Mutational analysis of a nanobody designed against an Ada DNA repair metal-binding domain-containing protein

Target, Ada DNA repair metal-binding domain-containing protein: MSRPFLLLGPQGQPVQSTEPGTLGGHRQSRIYGRLDCPAALRAMARGGYVAHRVFFLDEATARSAGYRPCAVCMPGEYAKWKVQYSM

Starting nanobody, numbered sequentially along the chain: QVQLVESGGGLVQAGGSLRLSCAASGSTYPAPLMGWYRQAPGKQRDFLAVINLRGLTVYADSVKGRFTISRDNAKNTAYLQMNSLKVEDTAVYYCAAETRRDANKLYWGQGTQVTVSS

In silico complex, binder last:
């Protein structure tokens, strides 16, 4: 268990971390979500998902990297994000 | 280091059942996603089923209604119950897991052979 975790940092760059990611993301859509997201399940079923799968330490990092919250598994955060980008 | 070990494969007559297990060892936490895939000779590896930490599942259409994925988070183990097996289900069955250790990576088991005879 000695290998560090490979996550994305606040500029979307690869970073090594001693802590596991708490959120997952999809590099092409620029969406982040909970690790138990049902949309991620469906994406795995369609294939190709793993090549774009990334992980973030926390929500602040994902937002700084330019990802938006998933409307399915994080609807409250998505609503807050959408209002911000509508104004 | 995370290792995935499949078991439960073998030879079975068409119409029969098998239950596969996939134990994830060396993990410090339950895998967020665990799934089952299969590969017949000369074909691409096909998705079968995936399950998340909350027990939500997605199945490939070809196995929906016949196969059931489940998991035991305390044992970090996933199961695939396969009923009404057909000759076309003959393949090597692989377990896969997302471990949050590496971006862009699933961990894979070495596979277990399932052979369905008519």
């Amino acid at each position: 268990m000695s290998r560090p975790f490979l996550l994305l940092g606040p500029q979307g760059q690869p970073v090594q971390s001693t802590e596991p990611g708490t959120l997952g993301g999809h590099r092409q859509s620029r969406i982040y979500g909970r690790l138990d997201c049902p949309a991620a399940l469906r994406a795995m079923a369609r294939g190709g998902y793993v090549a774009h799968r990334v992980f973030f330490l926390d929500e602040a990092t994902a937002r700084s990297a330019g990802y938006r919250p998933c409307a399915v598994c994080m609807p409250g955060e998505y609503a807050k994000w959408k209002v911000q980008y509508s104004m | 280091q995370v290792q995935l070990v499949e078991s439960g494969g073998g030879l079975v007559q068409a119409g029969g059942s098998l239950r596969l297990s996939c134990a994830a060892s060396g993990s410090t936490y339950p895998a967020p996603l665990m799934g089952w895939y299969r590969q017949a000779p000369g074909k691409q590896r096909d998705f079968l089923a995936v399950i998340n930490l909350r027990g939500l599942t997605v199945y490939a259409d070809s196995v929906k209604g016949r196969f059931t994925i489940s998991r035991d988070n305390a044992k970090n183990t996933a199961y695939l119950q396969m009923n009404s097996l057909k000759v076309e289900d003959t393949a090597v069955y692989y377990c896969a897991a997302e471990t949050r250790r590496d971006a862009n990576k699933l961990y894979w088991g070495q596979g277990t052979q399932v052979t369905v005879s008519s």

All structures and effects on binding were predicted by computer, and none was measured.

1. Mutating R to E at position 101, in CDR3, made the nanobody a poorer predicted binder than the starting design, which was retained. R101 had lain against target R3 and F5, with hydrogen bonds to the backbones of target R3 and L6. The mutant could not be placed reliably on the target. Although glutamate might seem a natural partner for R3, the longer arginine probably fitted this stretch better.

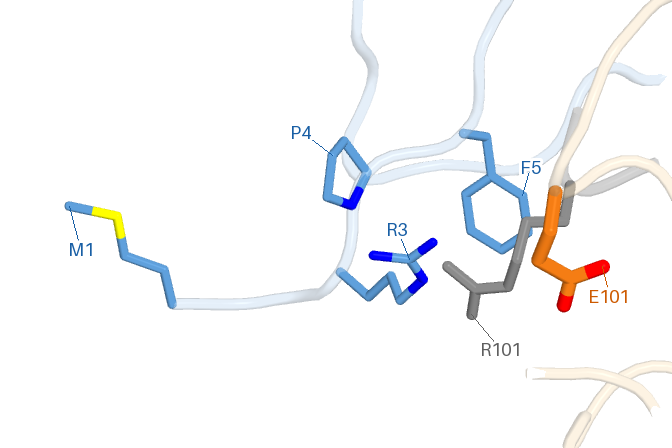
R to E at position 101 beside target R3 and F5, with the old side chain in gray, the new one in orange and target residues in blue. Here and below, any dashes link polar atoms that lie close in one sampled model; some don't hold up in repeat predictions, and the text doesn't count them.

2. With N to Y at position 104, in CDR3, predicted binding was improved, and this mutant became the best design so far. Tyrosine preserved asparagine's hydrogen bond to target R27 and its backbone pairing with target R53, while adding close contact with R27 and V54. The ring apparently covered more surface without sacrificing the polar interactions.

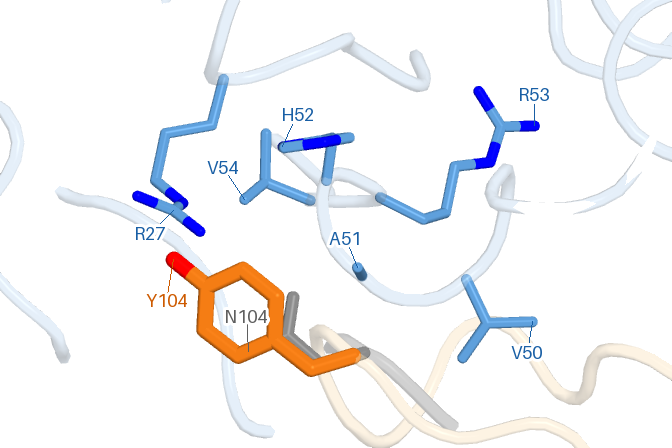
N to Y at position 104, with target R27, R53 and V54.

3. The mutant with A to P at position 103 scored above the best design so far and replaced it. Alanine had rested on target V54, whereas proline reached L6 as well. Elsewhere, binder V58 and Y107 gained contacts with target R42 and R3, respectively, while binder L33 and V50 lost those with target Y49 and M44. Proline restricts the backbone and may have held CDR3 in a suitable shape.

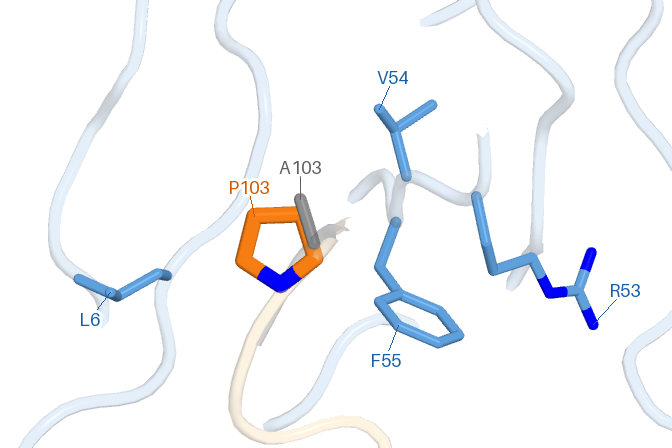
A to P at position 103, with target L6 and V54.

4. Changing R to P at position 100 left the nanobody far less likely to bind, by the model, and was not kept. R100 had touched target P20 and L35 and hydrogen-bonded to the backbone of G21. No dependable binding geometry emerged for the mutant. Proline lacks arginine's reach and hydrogen-bond donors, and it may also have distorted this part of the loop.

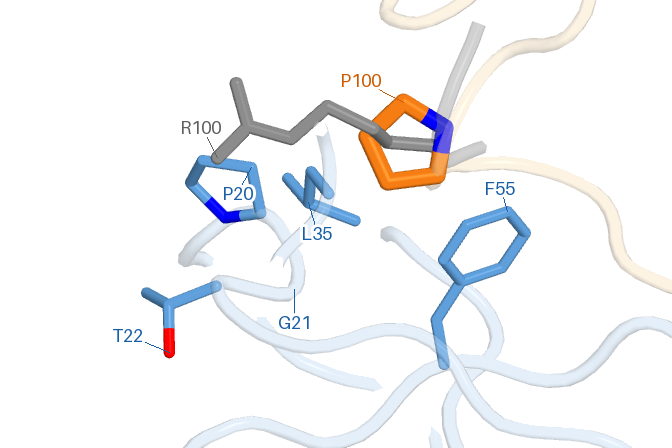
R to P at position 100, with target P20, G21 and L35.

5. P to I at position 32, in CDR1, gave a better predicted binder and was carried forward. Proline had only grazed target L35, but isoleucine settled against both L35 and F55. Fuller coverage of this hydrophobic patch plausibly outweighed the loss of the bond from binder R100 to target G21 and of the contact between binder P103 and target V54.

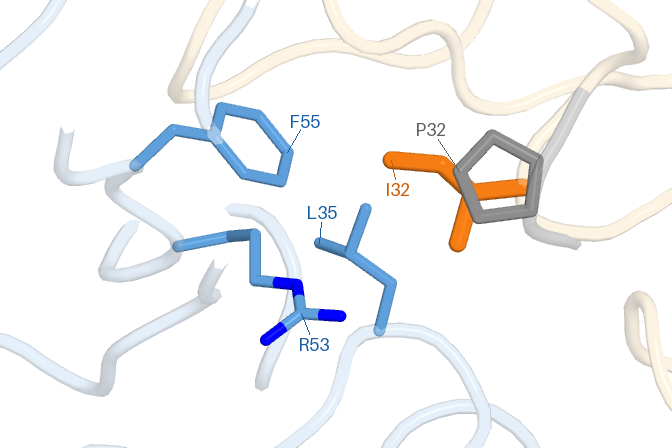
P to I at position 32, with target L35 and F55.

6. A double mutant, Y to F at position 29 and V to I at position 58, scored below the best design so far and was dropped. In CDR1, F29 met target F5 and P20 just as tyrosine had. In CDR2, I58 kept valine's partners, target L41, R42 and A45. The contacts did not explain the decline, and neither mutation could be singled out.

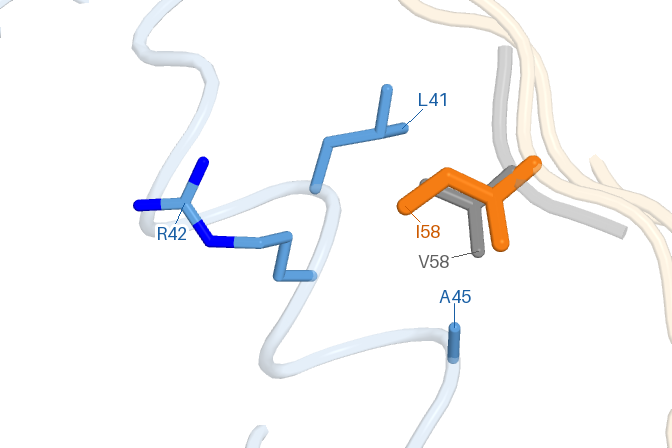
V to I at position 58, with target L41, R42 and A45.

7. When N to S at position 52 was combined with L to F at position 56, both in CDR2, predicted binding was reduced, and neither was retained. Serine still touched target L41 but lost asparagine's contact with D36, including a hydrogen bond to its backbone. Phenylalanine, like leucine, leaned on target P38. Binder R54 also lost a bond to the D36 backbone and approached the similarly charged target R34. A looser hold on the D36 loop was a plausible cause, although the mutations were not tested separately.

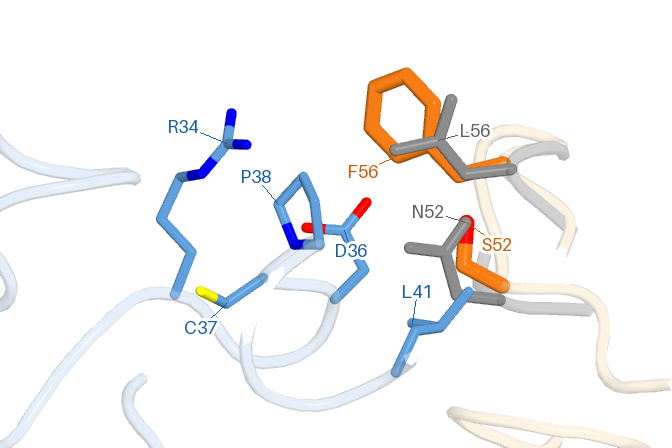
N to S at position 52 and L to F at position 56, with target D36, P38 and L41.

8. P to V at position 103 produced a much poorer predicted binder, so proline stayed. Valine extended proline's contact with target L6 to L7 and V54. However, binder D102 and Y107 lost their salt bridge and hydrogen bond, respectively, to target R3, and binder Y104 no longer rested on target R53. The added local contact seemed to come at the expense of the surrounding loop's arrangement.

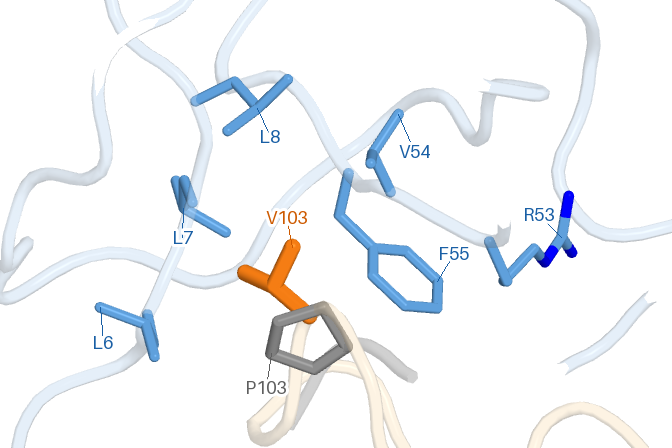
P to V at position 103, with target L6, L7 and V54.

9. The mutant carrying D to P at position 102 was far less likely to bind, by the model, and was set aside. Aspartate had formed a salt bridge with target R3, and without it the model found no trustworthy complex. The missing charge may have been responsible, as may the strain of a proline directly before binder P103.

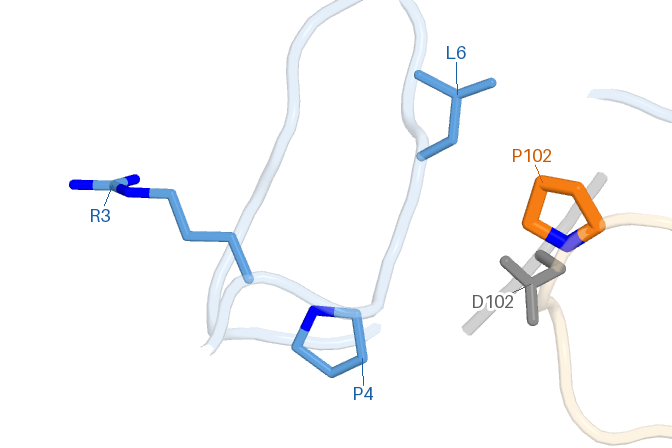
D to P at position 102, with target R3, P4 and L6.

10. Together, V to I at position 50 and T to D at position 99 improved predicted binding, and both entered the best design so far. In CDR2, valine had reached only target L41, while isoleucine also met M44 and A45 on the same helix. In CDR3, D99 merely brushed target F55, as threonine had, and binder R100 gained contact with target F5. Better filling of the hydrophobic helix face was the more evident explanation, but no mutant isolated it.

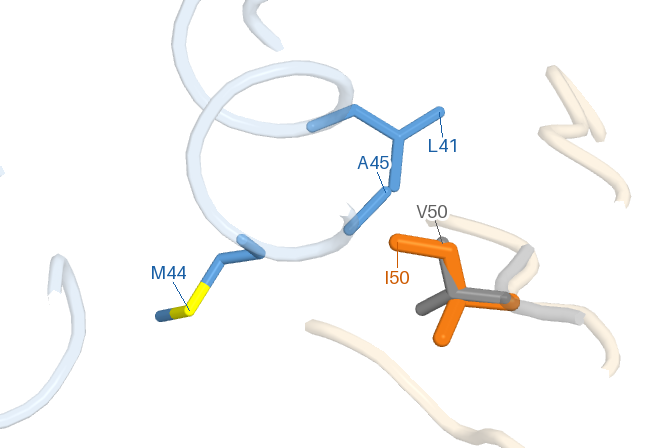
V to I at position 50, with target L41, M44 and A45.

11. Y to T at position 104 sharply reduced predicted binding, and tyrosine was kept. By this stage Y104 lay across target R27, H52, R53 and V54, hydrogen-bonding to R27 and the R53 backbone. Threonine made neither bond and only skimmed target V50, A51 and R53. Neighbouring contacts shifted, and binder D102 lost its salt bridge with target R3. Threonine was probably too short to reach R27, which both asparagine and tyrosine had done.

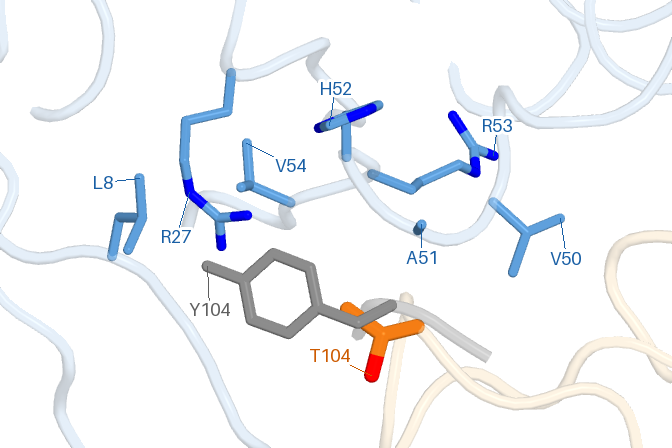
Y to T at position 104, with target R27, H52, R53 and V54.

12. The combination of L to K at position 53 and P to G at position 103 scored far below the best design so far and was discarded. In CDR2, leucine's marginal contact with target L35 and D36 gave way to a lysine with no consistent partner. Glycine left target L6 and made only glancing contact with target R53 and F55. Binder D102 and Y104 lost their links to target R3 and R27, respectively. A more flexible CDR3 would fit these losses, though the lysine may have contributed.

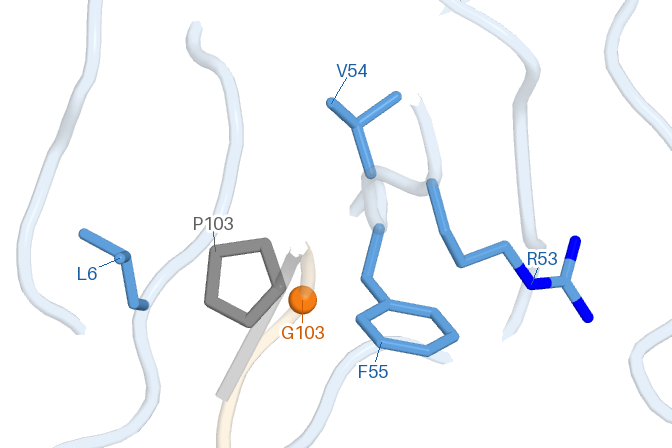
P to G at position 103, with target L6, R53 and F55.

13. With P to I at position 103, the nanobody was a much poorer predicted binder, and the mutation was not adopted. Isoleucine maintained the contact with target L6 and added V54, so the contacts alone did not account for the drop. Since alanine and valine had also fared worse than proline, the position appeared to depend on backbone restraint more than on hydrophobic bulk.

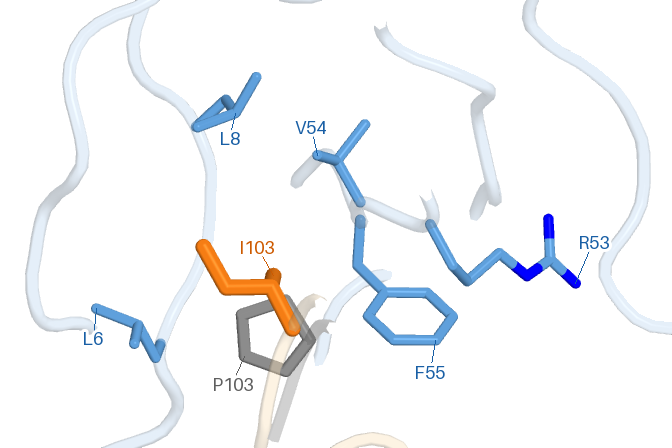
P to I at position 103, with target L6 and V54.

14. L to I at position 33, in CDR1, left predicted binding essentially unchanged, and leucine remained. Leucine had touched target L41 and M44, whereas isoleucine touched only L41. The M44 contact may have been dispensable because binder I50 also covered that residue.

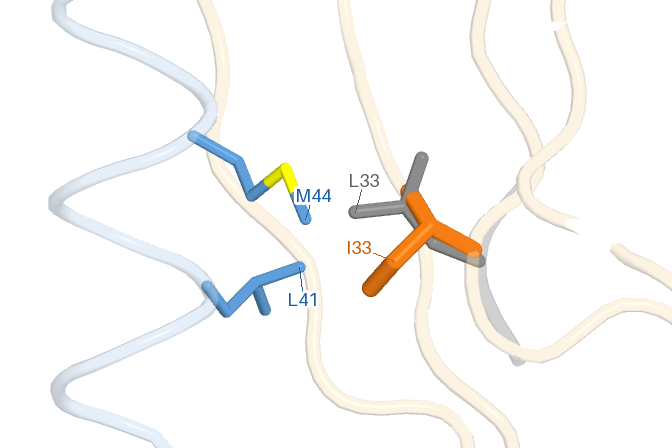
L to I at position 33, with target L41 and M44.

15. A mutant with Y to V at position 29 and R to K at position 101 was much less likely to bind, by the model, and was not taken further. Tyrosine had rested on target F5 and P20, but valine scarcely reached P20. Lysine reproduced arginine's contacts with target R3, F5 and L6, including the hydrogen bonds, without the close approach of like charges at R3. Loss of the aromatic ring was thus the likelier cause, although the lysine could not be excluded.

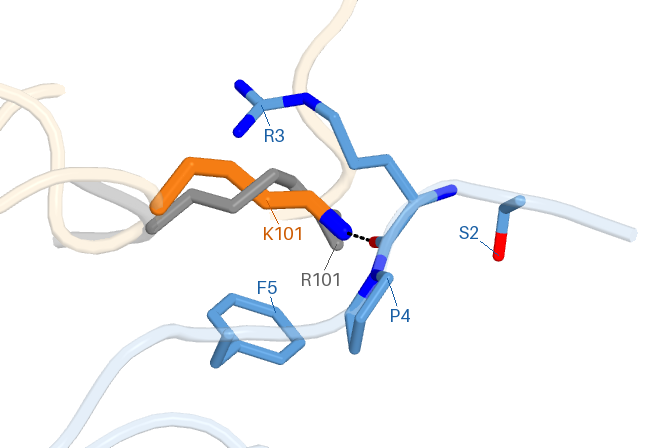
R to K at position 101, with target R3 and F5.

16. R to V at position 54, in CDR2, scored about level with the best design so far, which stayed as it was. Valine remained against target D36 but could not form arginine's salt bridge with it. That bridge evidently added little, perhaps because the positive charge of target R34 was nearby.

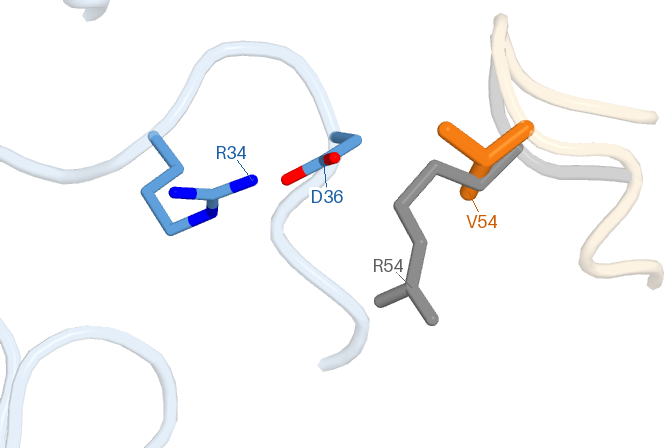
R to V at position 54, with target R34 and D36.

The best design overall was the mutant from paragraph 10, carrying P to I at position 32, V to I at 50, T to D at 99, A to P at 103 and N to Y at 104. It was a far better predicted binder than the starting design, and its interface was modelled with confidence.

Final nanobody: QVQLVESGGGLVQAGGSLRLSCAASGSTYPAILMGWYRQAPGKQRDFLAIINLRGLTVYADSVKGRFTISRDNAKNTAYLQMNSLKVEDTAVYYCAAEDRRDPYKLYWGQGTQVTVSS

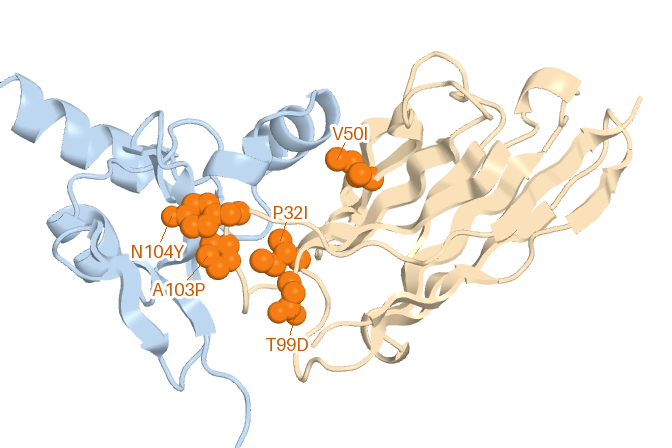
The final complex, with the target in pale blue, the nanobody in pale orange and side chains that differ from the start as orange spheres.

The predictions favored a binder whose CDR3 was held firmly along the target's R3 to L6 and R53 to F55 segments. This called for arginine at 100 and 101, aspartate at 102 facing target R3, proline at 103, and tyrosine at 104, which combined a broad ring with a hydrogen bond to target R27. Hydrophobic coverage was also favored, with isoleucine at 32 against target L35 and F55. Evidence from paired mutations supported isoleucine at 50 on the L41, M44 and A45 helix face, tyrosine at 29 over target F5 and P20, and asparagine at 52 beside target D36. Positions 33 and 54 tolerated the branched hydrophobic residues tried. The model disfavored proline at 100 or 102, glutamate at 101, threonine at 104, and valine or isoleucine at 103, even though these last two touched more of the target.